# Fitting two helices to the surface of a methyltransferase

A protein surface that mixes hydrocarbon, exposed backbone and charged side chains poses a problem of chemical accounting. A binder gains by covering nonpolar atoms, but every polar group it takes away from water needs a new partner. Our target, a SAM-dependent methyltransferase from Verrucomicrobiales, offers such a surface, formed by a helix, neighbouring strands and several loops. The sequence used here may be just one domain of the protein.

Target sequence: MSFETSKCTARRMAQGHLQKLTGTGLDIGAGDDPFRPLSGVCRAWDPKHEDGDAAELAGVANASMDYVYASHCLEHLENPAAALKRWAEVIKAGGYLYVAVPDFELYEGGQAIRNRFHKTAFSLDRPSDMTVPLYNVIELLGSTLAGGFSLRYAALCDDNYHPDLPSEVDQTRRGAVCHIEFMLQKKPINP

Starting design, a minibinder of 65 residues: MKEEAYSELRKMFQIISKNQKKATPEKLEAAFEIIEDLIERIQSDTVTPEELEEAKRRLDEIFKQ

Predicted starting complex, target first:
């Protein structure tokens, strides 16, 4: 068990990020470590609950959520751009999108996708390379959500990561964070 | 043209990465606003090399303070 949401809680609290994820939320790909908001409610969306395709969110109304949280879900989807667009549609004006995805270097070893369940990989530093497929996060966000969202945060997160360990070691099972986080805010409607 | 502009944007992001643990939230917000504006200009095909260089200078100034 990697507990990818829980191991980030202290840092995200200190950064002021958890304080923005309140009201009515959706936790896409919640798994065994669902997002627990400081206040309000958060609906878990998970295939284990027969909720359906995470990229389609069937039955979720447009502009119905104060936020969408998705930790380690996007990499399992064949078309991350389409998924991000759909996730963005269900968010209210002024609401937040908070996503964490494995980092290609820290998690996958930097050459190929090595987790057999991942369909895509992500980087902040490398250009997109569809032979992997590798998505540069900034390019992906620009081509998908530009004009509709403000970028509030994007960073490589490496809490407790030890670069001296062999690259074969899955450090996420030892409490390390090996992922990219980004937070966007849907632009408010202006008169 | 977009690829070369995104290459420069990635270099600017490295500046943010080097400073993110030491910077105040206000400085990081200002830096991400610069990045967001450039992303929008790259996607609308209106960015110039001069604008990219000016954005880099603004980023350096933010983290110099």
């Amino acid at each position: 068990m990697s507990f990818e949401t829980s191991k980030c809680t202290a840092r995200r609290m200190a950064q002021g990020h958890l304080q923005k994820l309140t009201g009515t939320g959706l936790d896409i790909g919640a798994g065994d470590d669902p997002f627990r908001p400081l206040s309000g409610v958060c609906r878990a969306w998970d295939p284990k609950h027969e909720d359906g395709d995470a990229a389609e969110l069937a039955g979720v109304a447009n502009a119905s959520m104060d936020y969408v949280y998705a930790s380690h879900c996007l990499e399992h989807l064949e078309n991350p751009a389409a998924a991000l667009k759909r996730w963005a549609e269900v968010i209210k004006a002024g609401g937040y999108l908070y996503v964490a995805v494995p980092d290609f270097e820290l998690y996958e070893g930097g050459q190929a996708i090595r987790n057999r369940f991942h369909k895509t990989a992500f980087s902040l530093d490398r250009p997109s390379d569809m032979t992997v497929p590798l998505y540069n996060v900034i390019e992906l966000l620009g081509s998908t959500l530009a004009g509709g969202f403000s970028l509030r945060y994007a960073a490589l997160c490496d809490d407790n990561y030890h670069p001296d360990l062999p690259s074969e070691v899955d450090q996420t099972r030892r409490g390390a964070v090996c992922h990219i986080e980004f937070m966007l805010q849907k632009k408010p409607i202006n008169p | 043209m977009k690829e070369e502009a995104y290459s420069e944007l990635r270099k600017m992001f490295q500046i943010i990465s080097k400073n993110q643990k030491k910077a105040t939230p206000e400085k990081l917000e200002a830096a991400f606003e610069i990045i967001e504006d450039l992303i929008e200009r790259i996607q609308s095909d209106t960015v110039t090399p001069e604008e990219l260089e000016e954005a880099k200078r603004r980023l350096d100034e933010i983290f110099k303070q």

Nothing here is measured: all structures and effects on binding come from computational prediction.

The binder meets the target with two helices. Helix 1 lays Y6, L9 and F13 against the target's I138, while its R10 pairs with the target's E139. Helix 2 places F32 along the target strand from L151 to A154, and its E36 and E40 both reach the target's K187. Each trial alters the parent, meaning the best design so far, and is judged against it.

## Helix 1 and the patch around target L124

Trial 1 is Q20→L. Introduced into this binder, it is a large setback for predicted binding. The binder's Q20, late in helix 1, only grazes the target's A154, A155 and L156. Leucine settles against the target's L124 instead, and the neighbouring binder residue K21 loses its salt bridge to the target's D158. A plausible reading is that the new hydrophobic contact comes with a shift in pose that costs more than it returns.

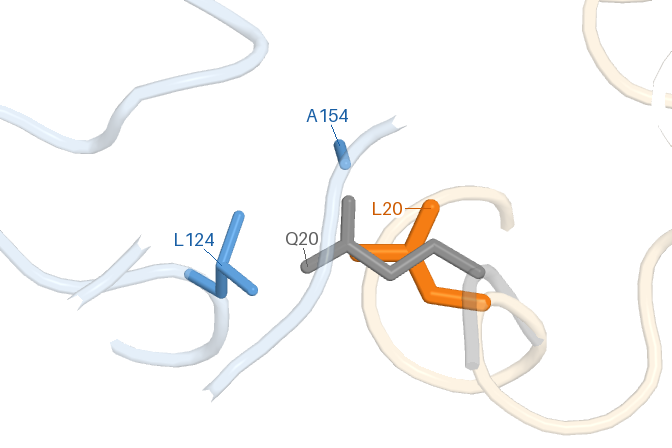
Q20→L near target L124 and A154, with the old binder laid onto the new pose, the old side chain in gray, the new one in orange and target residues in blue. The close-ups each come from a single predicted structure, whose polar contacts are dashed; the description keeps to bonds found in a majority of the models.

Trial 2 is F13→E + E40→D, one change in each helix. What the pair does to modelled binding is weaken it severely. In the parent, F13 rests among the target's L124, I138 and A154, and E40 pairs with the target's K187. The variant cannot be placed reliably, so there are no new contacts to read. Putting a carboxylate into a nonpolar patch is the natural suspect, although this trial cannot separate the two changes.

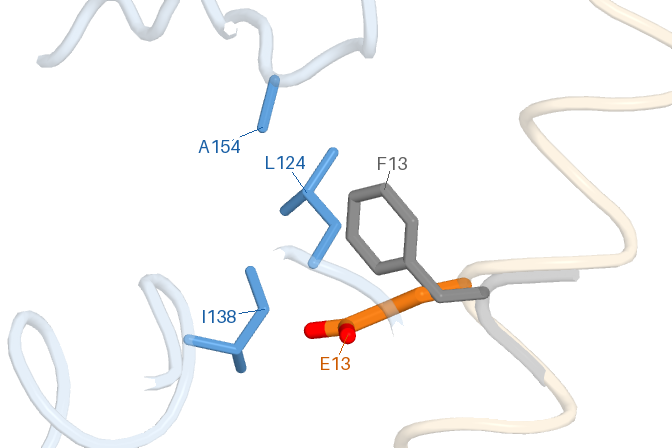
F13→E beside target L124, I138 and A154, with the variant laid onto the earlier design's pose.

## The target strand and the neighbourhood of I138

Trial 3 is E36→G, in helix 2. As a result, predicted affinity toward the target is gained. The glutamate lies against the target's S150, hydrogen-bonds to the backbone of L151 and forms a salt bridge with K187. Glycine gives all this up and merely brushes L151. Elsewhere, the binder's E3 no longer sits close to the like-charged target E139. Perhaps that relief matters, or perhaps the glutamate crowds the strand, but the contacts do not settle it. This variant becomes the parent.

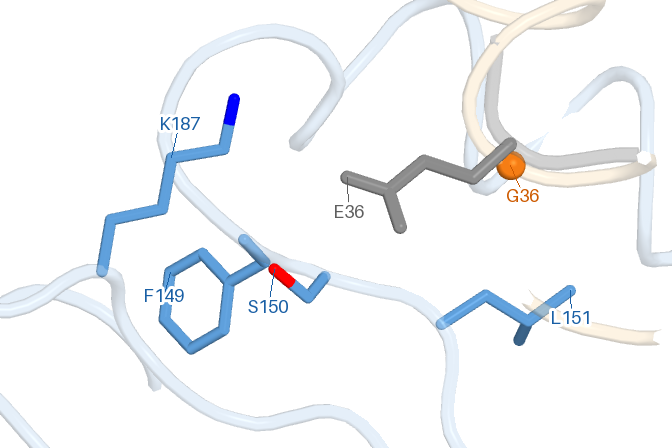
E36→G with target F149, S150, L151 and K187.

Trial 4 is L9→Y, in helix 1. Binding after this change is predicted to be much weaker. In this parent, L9 makes only light contact with the target's I138, and tyrosine presses against it more fully. However, the binder's R10, I35 and I39 lose their contacts with target P127, L151 and I138, respectively. The larger ring seems to improve its own contact by displacing both helices.

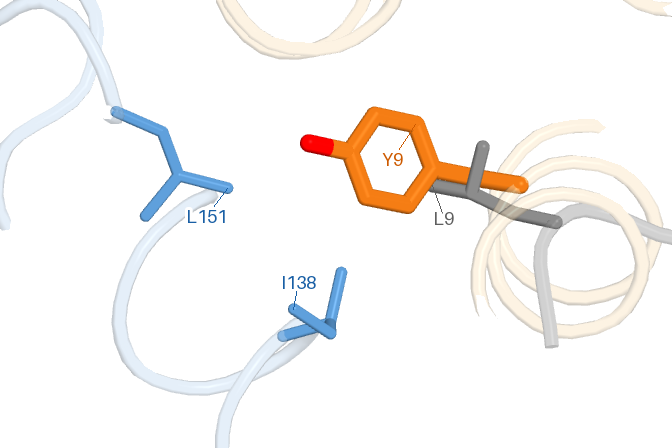
L9→Y with target I138 and L151.

Trial 5 is E33→P, in helix 2. In a word, the computed effect is neutral. Glutamate skims the target's L151, and proline skims L151 and R152. Proline usually strains a helix, yet no clear penalty appears at this lightly engaged position. The parent keeps E33.

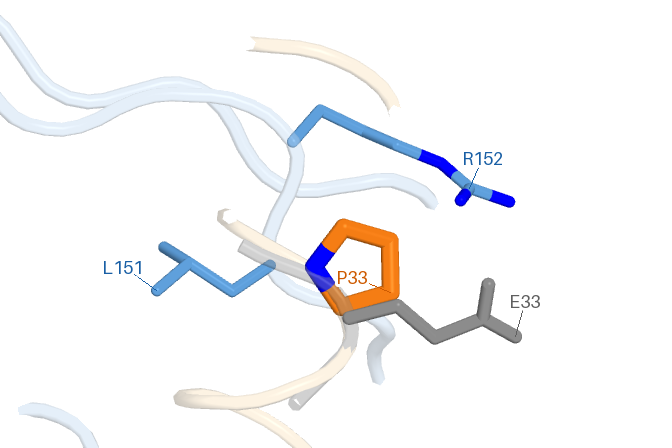
E33→P with target L151 and R152.

Trial 6 is Y6→W + E29→Y, in helices 1 and 2. All told, this variant is expected to bind the target more weakly. Y29 turns a faint contact with the target's R152 into close packing and a hydrogen bond. W6, though, keeps the contact with target E139 while losing the one with I138. The binder's E3 also returns to the vicinity of E139, and its I39 leaves target G142. These losses may outweigh the gain, but neither change can be blamed individually.

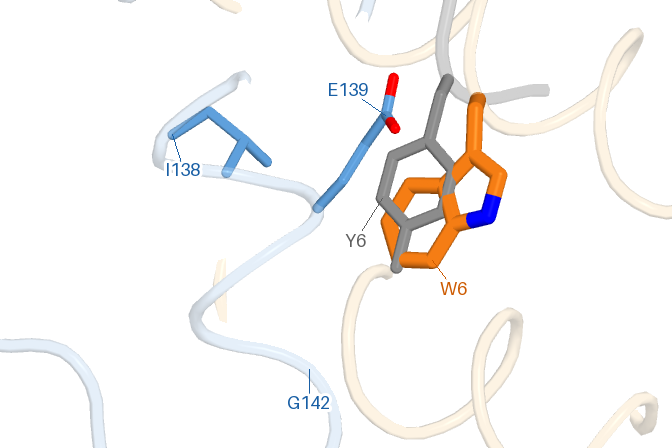
Y6→W with target I138, E139 and G142.

Trial 7 is I39→L + Q43→E, both in helix 2. Introduced together, they are a neutral change for predicted binding. Leucine preserves the isoleucine's contacts with target I138 and G142 and also reaches L141. Glutamate stays on G142, like the glutamine, but trades A146 for S143. Both replacements are close in size to the originals, which probably lets them fit the same stretch of target helix. Neither is carried forward.

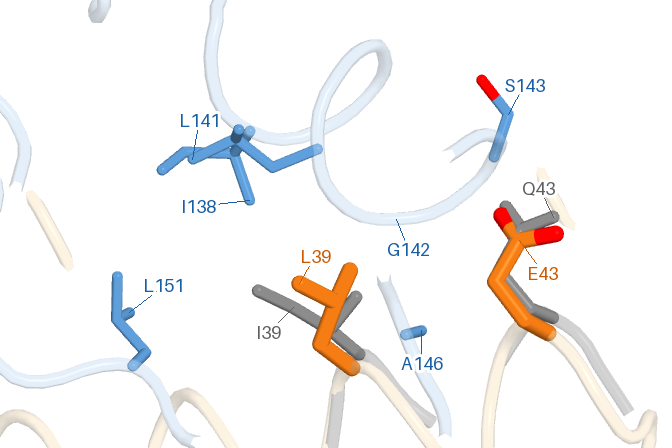
I39→L + Q43→E with target I138, L141, G142, S143, A146 and L151.

## The target helix and its flanking loops

Trial 8 is F13→P. What this does to modelled binding is weaken it sharply. Of the phenylalanine's target partners, L124, I138 and A154, proline retains only I138. The rest of the binder rearranges: R10 meets target N136, I39 and E40 meet L145, and I39 leaves G142. Proline cannot donate a backbone hydrogen bond, so a distortion within helix 1 is a likely cause.

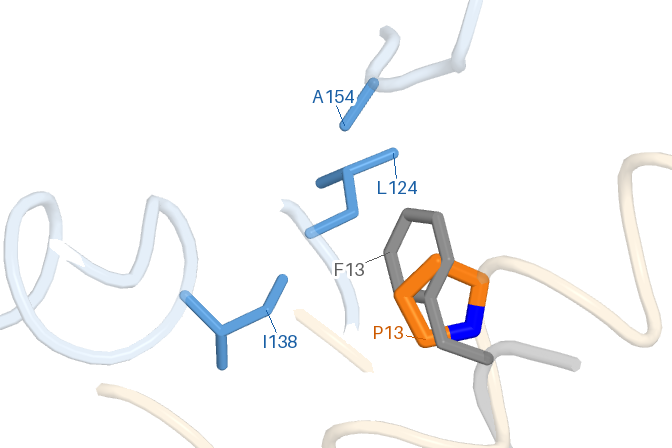
F13→P with target L124, I138 and A154.

Trial 9 is R10→S + I39→E, one change in each helix. Predicted affinity is lost, and by a wide margin. Serine touches the target's D125, in place of arginine's contact with P127 and salt bridge to E139. Glutamate abandons the target's I138 and only grazes G142 and A146. The pose shifts as well: the binder's F13 moves from target L124 to L151, which I35 loses, while S17 and Q20 form hydrogen bonds to the target's L156 backbone and Q15. Those new bonds evidently do not compensate, and either change could be responsible.

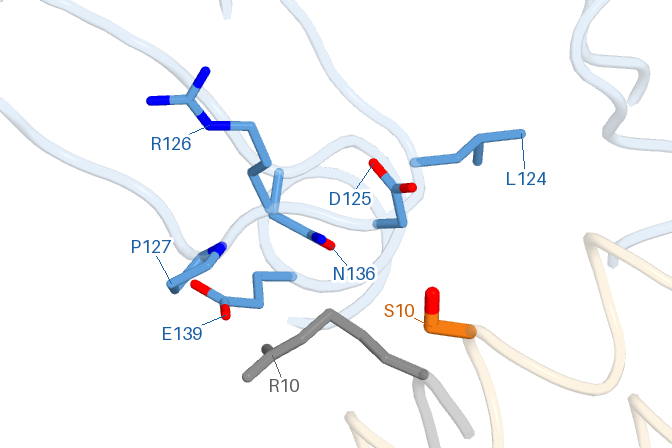
R10→S with target L124, D125, R126, P127, N136 and E139.

Trial 10 is E40→Y. Binding afterwards is computed to be weaker. Both side chains lie against the target loop at A146 and G147, but only glutamate forms a salt bridge with K187. With the packing partners unchanged, the missing charge is the simplest explanation.

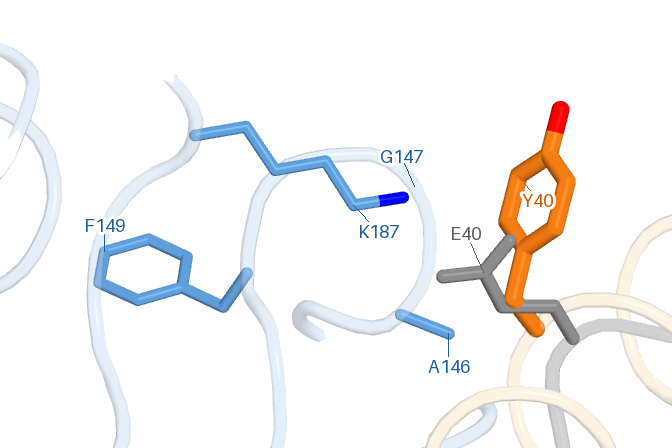
E40→Y with target A146, G147, F149 and K187.

Trial 11 is R10→S alone. Summed up briefly, the prediction is far worse. Arginine's contacts with target P127 and E139 give way to glancing ones with L124, D125 and N136. Serine is probably too small to cover this part of the surface. It is also enough to produce a large loss by itself, so trial 9 says little about I39→E.

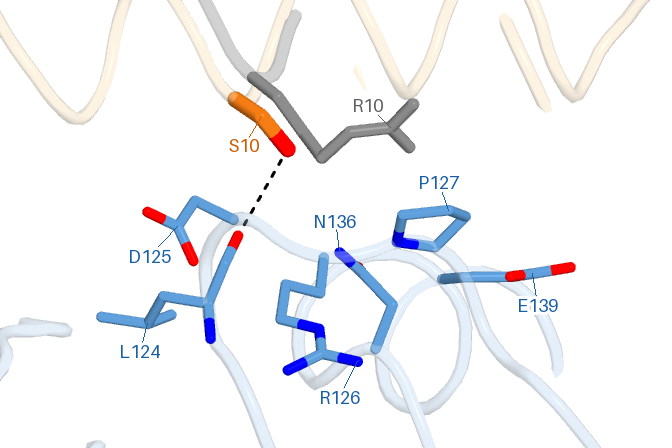
R10→S as a single change, with target L124, D125, R126, P127, N136 and E139.

Trial 12 is R10→E + F13→Y, both in helix 1. All told, the variant is predicted to bind far more weakly. The prediction finds no dependable placement, so we can reason only from the parent. There, R10 pairs with the target's E139, which a glutamate would be expected to repel, and F13 occupies a nonpolar patch that may not welcome a hydroxyl. The share of each is unknown.

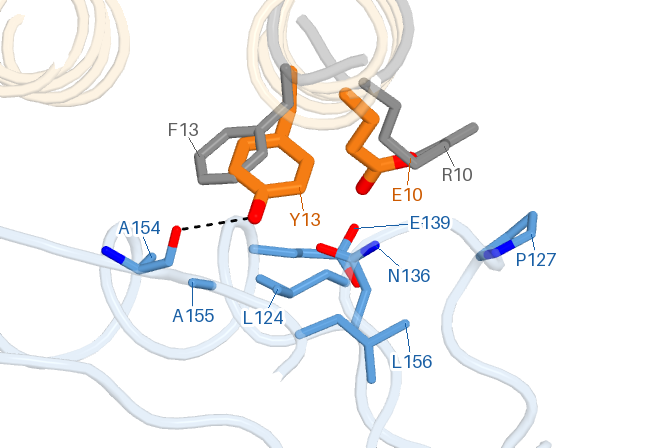
R10→E + F13→Y with target L124, P127, N136, E139, A154, A155 and L156.

Trial 13 is L9→W + F32→L. In this binder, the pair is a major setback for predicted binding. Again the position on the target is uncertain. Tryptophan adds bulk beside the target's I138, where tyrosine has already fared badly, while leucine removes the ring that spans target L151 to A154. Either could unseat the binder.

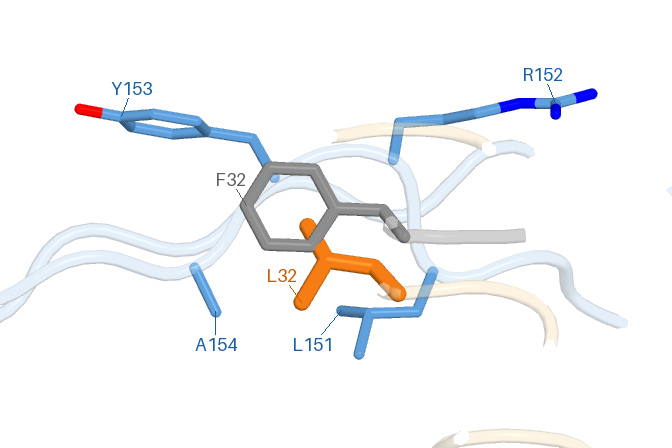
F32→L with target L151, R152, Y153 and A154.

Trial 14 is F13→I. What it does to computed binding is leave it about as it is. Isoleucine holds the target's I138 but loses L124 and A154, and the binder's E3 comes close to target E139. Compare proline, which also retains only I138 and fares far worse. We can infer that position 13 needs a hydrophobic residue compatible with a helix more than it needs an aromatic ring. The parent keeps F13.

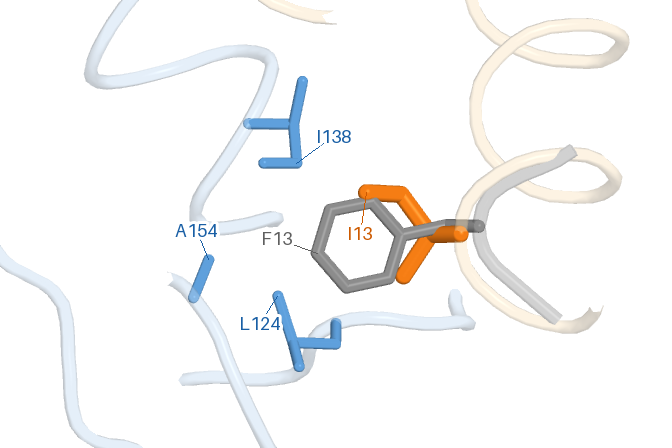
F13→I with target L124, I138 and A154.

Trial 15 is R10→K. As a result of this change, some predicted affinity is lost. Lysine keeps the positive charge but lies against the target's D125, reproducing neither the salt bridge with E139 nor the contact with P127. The binder's I39 also slips off target G142. Charge alone appears insufficient here, and the shape of the side chain probably matters.

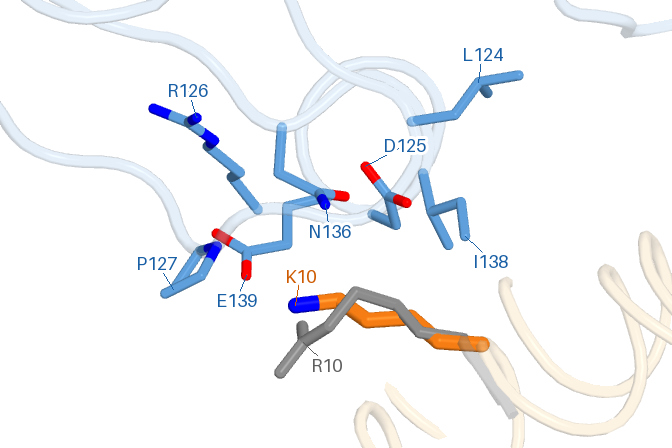
R10→K with target L124, D125, R126, P127, N136, I138 and E139.

## Along the face of helix 2

Trial 16 is E40→D. Binding after this change is predicted to be stronger. Aspartate keeps the salt bridge with the target's K187 and replaces packing against A146 and G147 with a hydrogen bond to the G147 backbone. The shorter side chain seems to position its carboxylate to serve both partners. This also points to F13→E as the trouble in trial 2, although that parent still had E36. D40 joins G36 in the new parent.

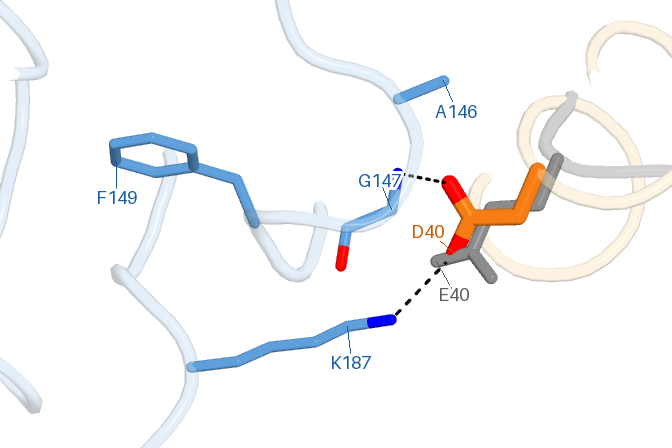
E40→D with target A146, G147, F149 and K187.

Trial 17 is Q43→Y. The short verdict on modelled binding is much worse. Glutamine lies over the target's G142 and A146, whereas tyrosine moves off G142 to sit on S143 and A146. In the other helix, the binder's Y6 loses target I138. Glycine leaves a surface that invites close approach, and a bulky ring may prevent it, consistent with the similar-sized glutamate being tolerated in trial 7.

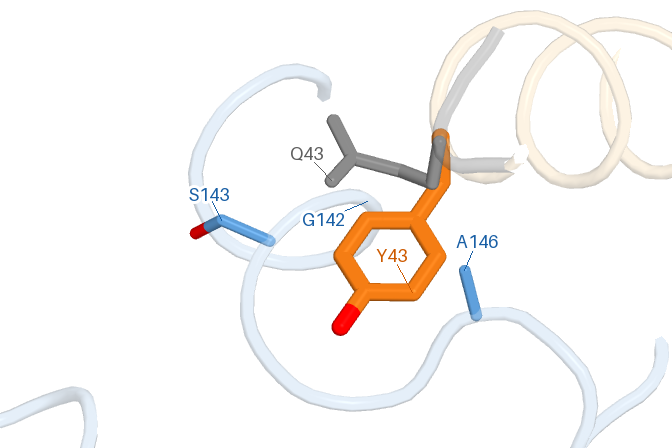
Q43→Y with target G142, S143 and A146.

Trial 18 is R10→I + F32→Y, one change in each helix. All told, this variant is expected to bind the target more strongly. Isoleucine gives up P127 and the salt bridge but fits against the target's D125, N136 and E139. Tyrosine preserves the ring's contacts from target L151 to A154 and adds a hydrogen bond to the A154 backbone. Both are chemically plausible gains, but neither is tested alone, so the credit belongs to the pair. Both are carried forward.

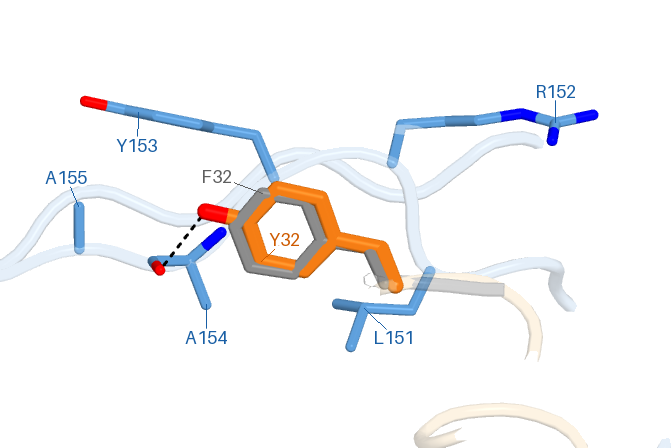
F32→Y with target L151, R152, Y153, A154 and A155.

## The whole interface

The best design carries R10→I + F32→Y + E36→G + E40→D. Its predicted binding is far better than that of the start, and its interface is modelled with confidence.

Final sequence: MKEEAYSELIKMFQIISKNQKKATPEKLEAAYEIIGDLIDRIQSDTVTPEELEEAKRRLDEIFKQ

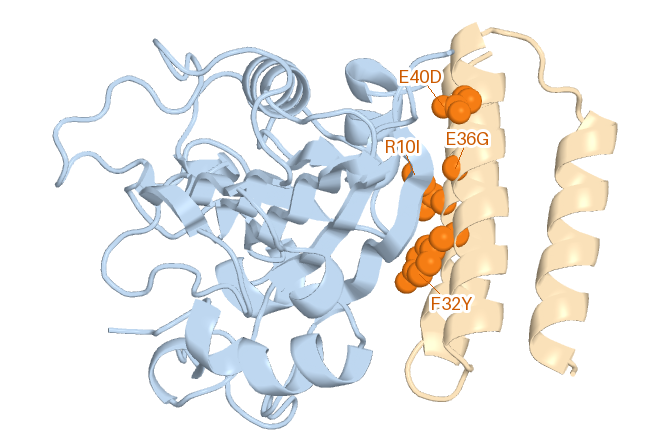
The final complex, with the target in pale blue, the binder in pale orange and the side chains that differ from the start as orange spheres.

The predictions favor a hydrophobic cluster around the target's I138, supplied by binder Y6, L9, F13 and I39. Isoleucine can stand in at 13, and leucine at 39 is tolerated alongside E43. Along the target strand they favor an aromatic ring at 32, supported by I35, and glycine over glutamate at 36. At position 10, arginine does better than serine or lysine, yet its salt bridge is dispensable when isoleucine arrives together with Y32.

Around this core, the favored design pairs binder K21 with target D158, E33 with R152, and the short acid D40 with K187 and the G147 backbone. The predictions argue against tyrosine at 9, 40 or 43, leucine at 20, and proline or, probably, an acid at 13. Above all, they discourage enlarging one contact at the cost of how the two helices sit on the target.